The target is 3-beta hydroxysteroid dehydrogenase from Actinomycetes.

Target sequence: MPAAATAWPGILIQLARQRGVSSFAGDGTQRWPAVHRDDAAALFRLALEQAPAGSVLHAVGDEAVPLRAIAEVIGRRLGVPVESAPADAFGPLGQVFAVDQPSSSALTQRRFGWQPVGPGLLDDLETGVYPE

Starting minibinder: MNIYIIAKFGHFNSVTFTAKFSSKLSRKELGELVAERFKKFADENYGGKVHFDAIEIRVEEAKDD

Modelled complex:
Amino acid sequence: MPAAATAWPGILIQLARQRGVSSFAGDGTQRWPAVHRDDAAALFRLALEQAPAGSVLHAVGDEAVPLRAIAEVIGRRLGVPVESAPADAFGPLGQVFAVDQPSSSALTQRRFGWQPVGPGLLDDLETGVYPE
Amino acid sequence: MNIYIIAKFGHFNSVTFTAKFSSKLSRKELGELVAERFKKFADENYGGKVHFDAIEIRVEEAKDD
Repeated sequence: MPAAATAWPGILIQLARQRGVSSFAGDGTQRWPAVHRDDAAALFRLALEQAPAGSVLHAVGDEAVPLRAIAEVIGRRLGVPVESAPADAFGPLGQVFAVDQPSSSALTQRRFGWQPVGPGLLDDLETGVYPE
Repeated sequence: MNIYIIAKFGHFNSVTFTAKFSSKLSRKELGELVAERFKKFADENYGGKVHFDAIEIRVEEAKDD
């Protein structure tokens, strides 16, 4: 399985290390969702235990984290400046990083009795181990 | 029963996490097994990363192969 496509905060960390600056596209108010691994695993469990075939479930812990907030934590952790960049500075990923894409797990939580309990994305970025 | 879990990860195109399980297992046993396989997949492929983009999980009955 390709590693780089599914762990999206790692891509921002990698870019910040390579460039010496932690960037967000535009004004960075666009929001992105995230889910902790263990919360996702718990939902995979419930999906197999309880969900009928044909069900769609959404594993989301943080529904709407602004990209600027993510870039600011990364910049602090790596000791690099934080700045806005145009979307094309991110190459092919720029169109992705410029989009406001909150996501909701409210229906999944109600239907399957699931709640995310892990640390939020920003807390994990503040204290976690950054991949190389 | 053969069952697939198909996970689509946010905007970085789907990385499909797929597991096929014996029809002899109960749904509770399948739930425990898939949770552990996902954790193992995450640990083996992403190391110290503990957050993902949003995950869409689809539960489907598999055709026999």

All structures and binding outcomes here are computed predictions, untested by experiment.

The first step is F12N, in a binder loop where Phe12 rests against target Trp8, Trp32, Leu93 and Phe97. The replacement is predicted to be neutral and is not kept. Asn12 makes no lasting contact, which suggests that the ring contributes little.

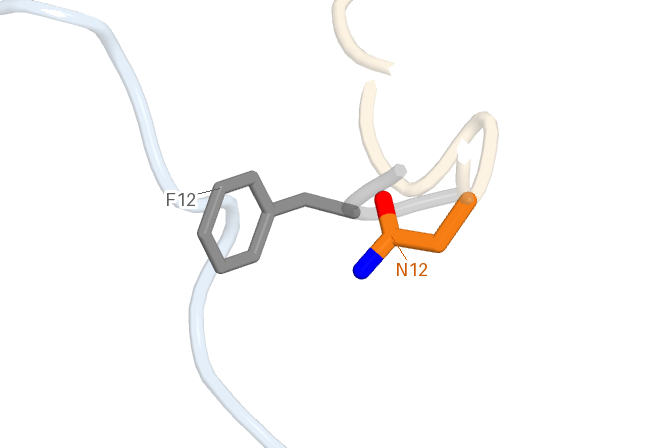
F12N, with the old side chain gray and the new one orange; target residues, blue in close-ups, are too distant to appear. Dashes in these pictures mark polar contacts in a single prediction; a bond that most other predictions lack is treated as absent in the text.

V15S changes a second-strand valine that grazes target Met1, Pro2 and Ala5. Predicted affinity is about the same, and the working design stays as it is. Ser15 has no stable partner, but there is probably little to lose here.

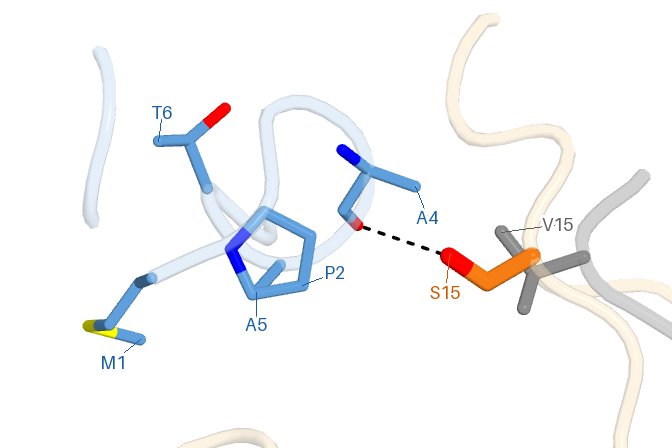
V15S near target Met1, Pro2 and Ala5.

G31W, N45M and H51L come together. The binder's helical Gly31 and Asn45 only brush the target, while third-strand His51 lies against target Val35 and His36 and hydrogen-bonds to Asp124 and the Pro119 and Leu121 backbones. The set is predicted to be deleterious. The binder shifts, with Trp31 meeting target Arg45, Met45 meeting Ala7, and Leu51 pairing with Val35. Losing the histidine's hydrogen bonds is one plausible cause.

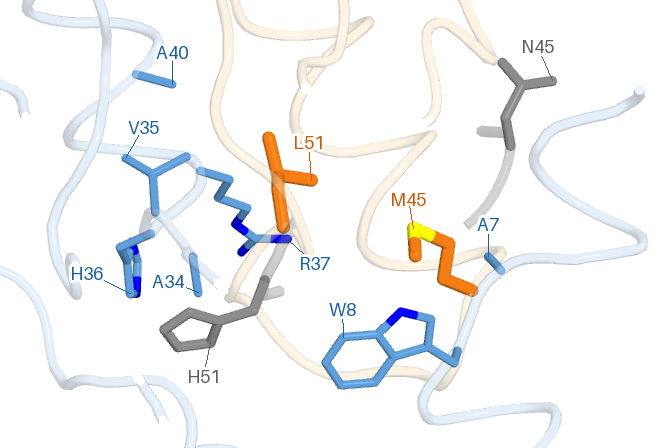
H51L and N45M with target Ala7, Val35, His36 and Arg37.

The next step combines F38L, D43E and H51W. On the binder helix, Phe38 covers target Arg37, Ala40, Ala41 and Phe44, and Asp43 forms a salt bridge with Arg37; His51 sits by target Asp124. Predicted affinity is lower. Trp51 makes broad contact and still bonds to Asp124, but Leu38 covers less and Glu43 loses the salt bridge, which may outweigh any gain.

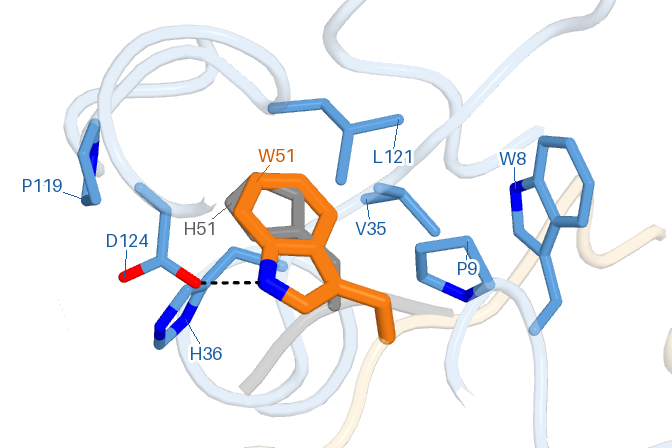
H51W among target Pro9, His36, Leu121 and Asp124.

K49D, V50H and F52L alter a binder loop and the third strand. Lys49 touches target Ala7, Val50 touches His36 and bonds to the Arg37 backbone, and Phe52 pairs with Val35 while leaning on Arg37. Predicted affinity is much higher, and all three enter the working design. Asp49 hydrogen-bonds to the target's Ala7 backbone and, through its own backbone, to Arg37. His50 adds a bond to target Asp124, while Leu52 preserves the phenylalanine's contacts. The richer polar network may explain the gain, though no single replacement can be credited.

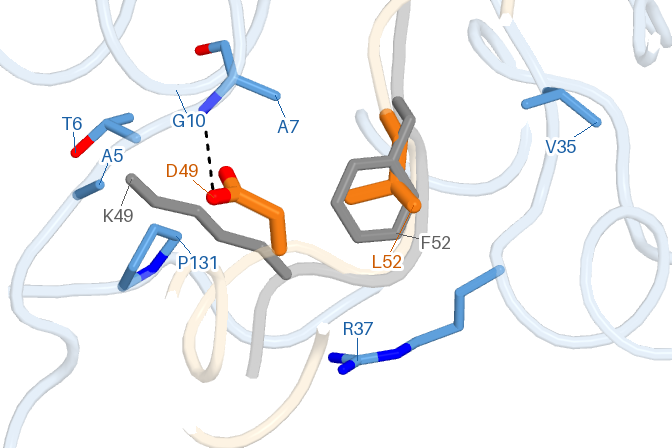
F52L and K49D beside target Thr6, Ala7, Val35 and Arg37.

H11L replaces a loop histidine that touches target Val96 and hydrogen-bonds to Gln101. It is predicted to be beneficial and is carried forward. Leu11 settles against target Ile11, Trp32 and Leu93; covering this hydrophobic patch seems worth more than the lost polar bond.

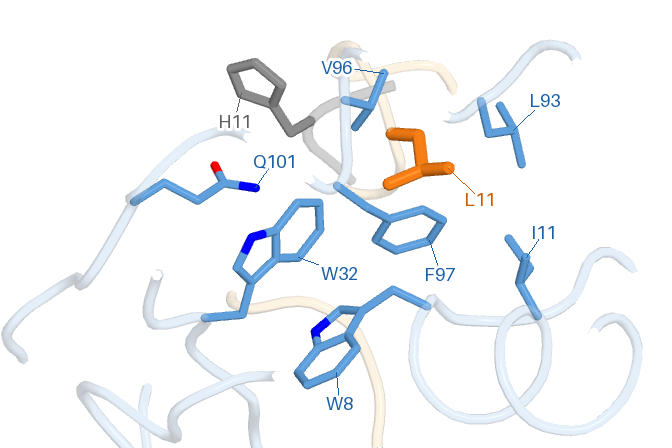
H11L with target Ile11, Trp32, Leu93 and Gln101.

H51N acts alone on the histidine, which now contacts target Ala34, Val35, His36 and Leu121 and bonds to Asp124 and the Pro119 backbone. The step is predicted to be strongly deleterious. Asn51 retains those hydrogen-bond partners but no longer packs against Ala34 or Val35, suggesting that the ring's shape matters as well as its polarity.

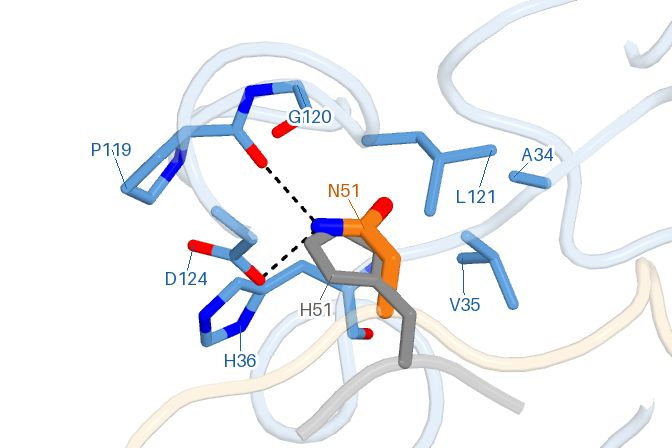
H51N amid target Ala34, Val35, Pro119 and Asp124.

F21I, K28E and L52V follow. The binder's strand residue Phe21 and helix residue Lys28 skim target Leu48 and Glu49, respectively, and Leu52 leans on target Arg37. Predicted affinity is much lower. Ile21 and Glu28 make little or no contact, while Val52 keeps its backbone pairing but loses Arg37. Valine may be too short, although the other replacements could contribute.

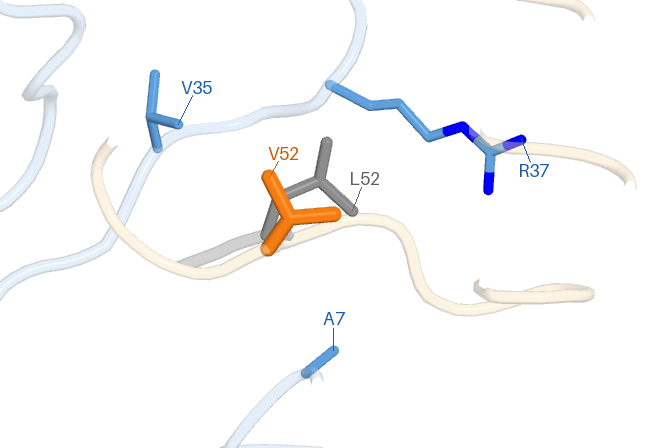
L52V near target Ala7, Val35 and Arg37.

A7L, R27K and H51S change first-strand Ala7, which touches target Phe44; helical Arg27, which bonds to the target's Leu48 and Ala51 backbones; and His51, beside target Asp124. Together they are predicted to be strongly deleterious. Leu7 still meets Phe44, but Lys27 loses the arginine's bonds, and Ser51 keeps only Leu121 and Asp124 as target partners. Either loss could matter.

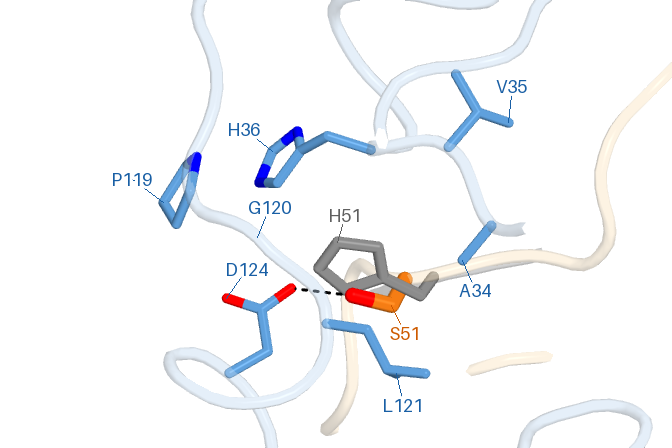
H51S with target His36, Leu121 and Asp124.

D53S shortens a third-strand aspartate lying against target Ala7 and Trp8. The result is a much lower predicted affinity. Ser53 makes only glancing contacts, and binder Leu11 leaves target Trp32, so the aspartate may help seat this region.

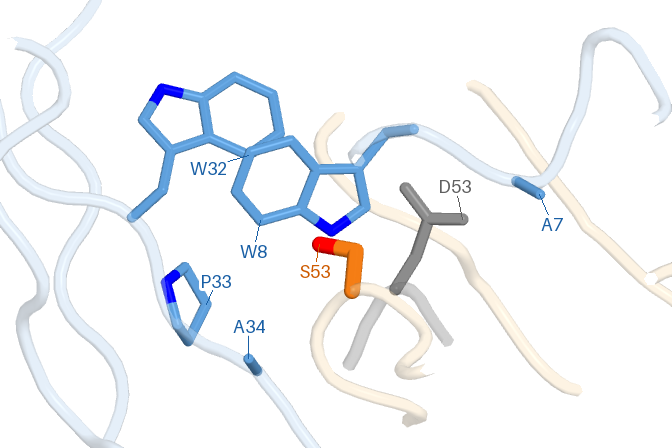
D53S near target Ala7, Trp8 and Trp32.

V34E replaces a helix valine nestled against target Phe44 and Leu48. It is predicted to be strongly deleterious. Glu34 retains only Leu48, and binder Ala7 and Ile55 also lose Phe44. A charge is probably costly within this hydrophobic cluster.

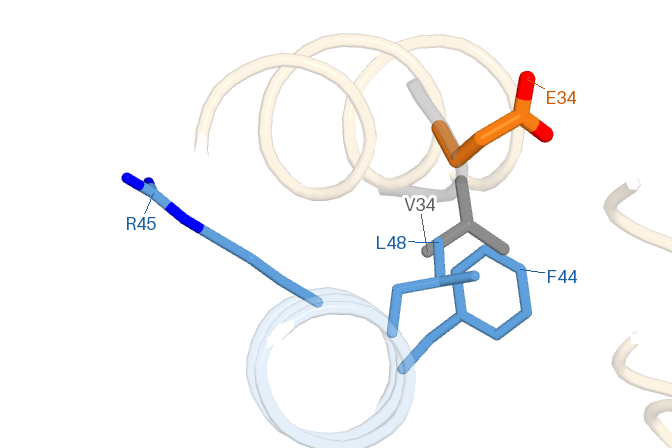
V34E facing target Phe44, Arg45 and Leu48.

F21W, I57L and E60D all fall on binder strands. Phe21 grazes target Leu48 and Glu60 grazes Ala53 and Gly54, while Ile57 contacts target Leu43 and Phe44 and pairs with target Leu57. Predicted affinity is lower. The new leucine keeps the same partners, Trp21 finds none and Asp60 stays marginal, so the local contacts do not explain the result.

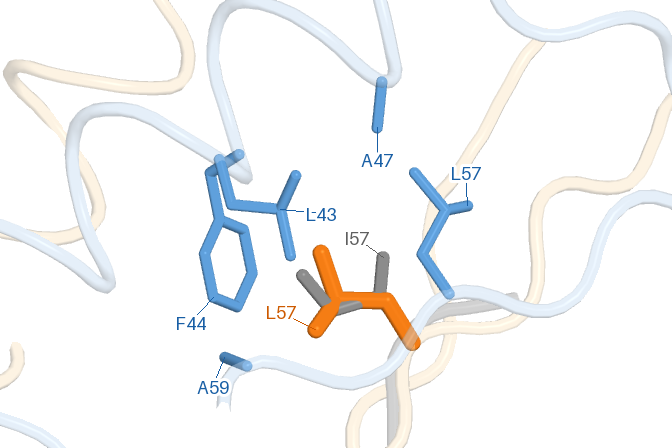
I57L against target Leu43, Phe44 and Leu57.

F21L changes only the phenylalanine at the edge of target Leu48. The step is predicted to be neutral and is not adopted. Leu21 fits more closely against Leu48, apparently to little effect.

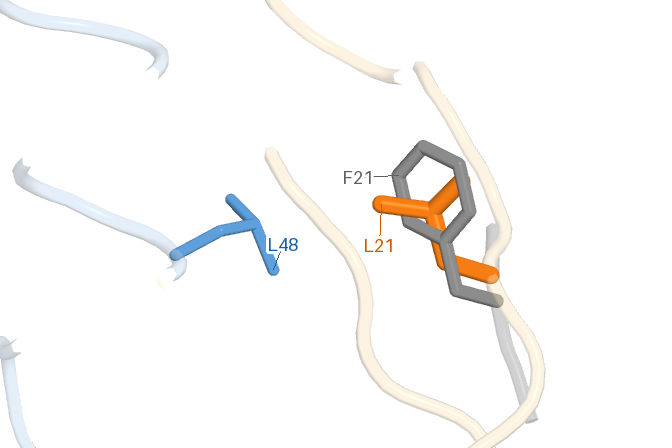
F21L beside target Leu48.

H51P, L52F and E56R alter the binder's histidine by target Asp124, its leucine paired with target Val35, and a fourth-strand glutamate lying on target Val56 and His58. Predicted affinity is much lower. Arg56 keeps the same neighbours, but Pro51 moves to target His36 and Arg37, and Phe52 takes the histidine's site without its hydrogen bonds. Proline, which lacks a backbone NH, may put the strand out of register.

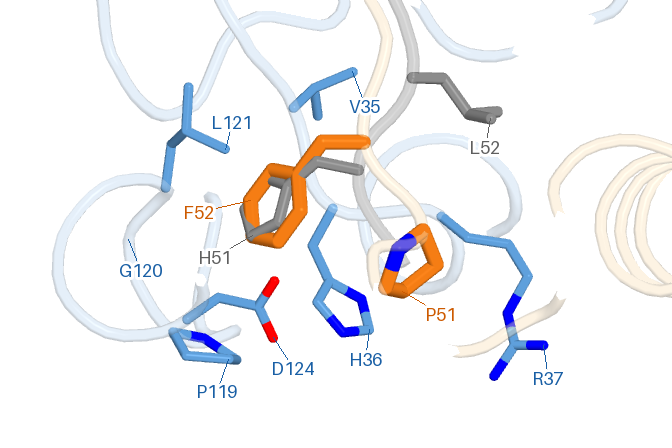
H51P and L52F with target Val35, His36, Arg37 and Asp124.

F38V, A42V and Y46Q span the binder helix and the following loop. Phe38 covers target Ala40, Ala41 and Phe44, Tyr46 lies along target Ala5 to Ala7, and the Ala42 and Tyr46 backbones bond to target Arg37. The combination is predicted to be strongly deleterious. Val38 loses Ala40, Val42 touches Arg37 without bonding, and Gln46 merely brushes Thr6. Removing the aromatic rings plausibly leaves too little packing.

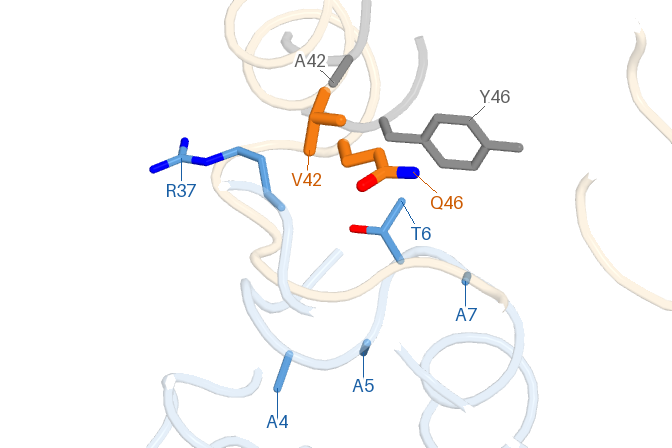
Y46Q and A42V near target Ala5, Thr6, Ala7 and Arg37.

E61D trims a fourth-strand glutamate resting on target Ala53. Predicted affinity is essentially unchanged, and the working design keeps Glu61. Asp61 hardly reaches Ala53, so that contact appears dispensable.

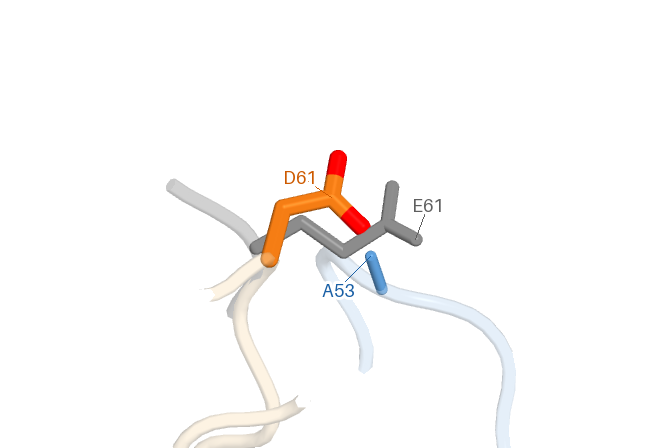
E61D next to target Ala53.

F12A, R27E and A42L replace binder Phe12, now on target Val96; Arg27, bonded to the target's Leu48 and Ala51 backbones; and Ala42, bonded to target Arg37. This step is predicted to be strongly deleterious. Ala12 loses contact, Leu42 trades the bond for packing, and Glu27 gives up the arginine's bonds while lying near target Glu49. Lost hydrogen bonds and charge repulsion may both contribute.

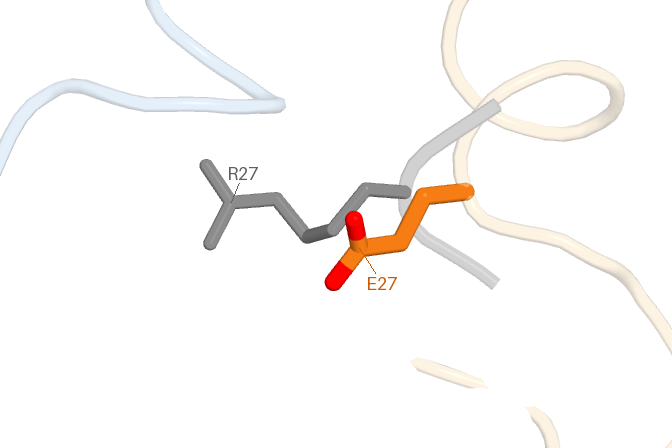
R27E, with the old binder overlaid on the new pose and no target residue near enough to show.

The best design carries H11L, K49D, V50H and F52L, with a confidently modelled interface and much higher predicted affinity than the start.

Final sequence: MNIYIIAKFGLFNSVTFTAKFSSKLSRKELGELVAERFKKFADENYGGDHHLDAIEIRVEEAKDD

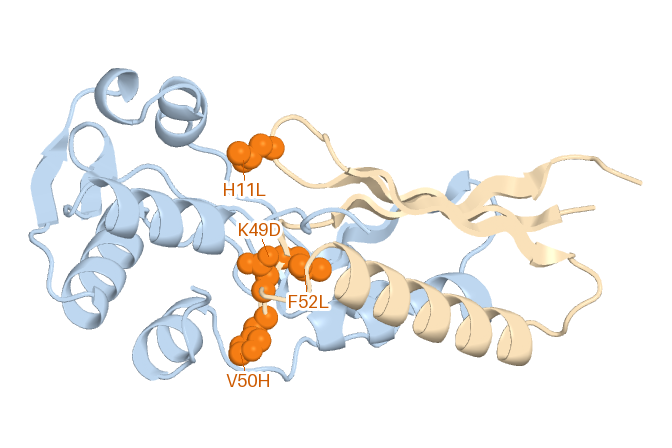
The final complex, with the target pale blue, the binder pale orange and the replaced side chains as orange spheres.

The predictions favor a binder whose strands pair with the target backbone: Leu52 with target Val35, and Ile55, Ile57 and Val59 along target Gly54 to Ala59. They favor nonpolar side chains, such as binder Val34 and Phe38, over the target helix bearing Phe44 and Leu48, and a leucine at binder position 11 against target Ile11, Trp32 and Leu93. Around target Ala7, Arg37 and Asp124, they prefer binder Asp49, His50 and Leu52 as a group, with His51 and Asp53 retained. Binder Arg27, Phe38, Ala42 and Tyr46 look worth keeping, though that evidence comes only from combined replacements.

The changes to avoid are a negative charge at binder position 34, serine at 53, and replacing His51, since every step that does so lowers predicted affinity. Binder positions 12, 15, 21 and 61 each tolerate the single replacement tried, without predicted gain.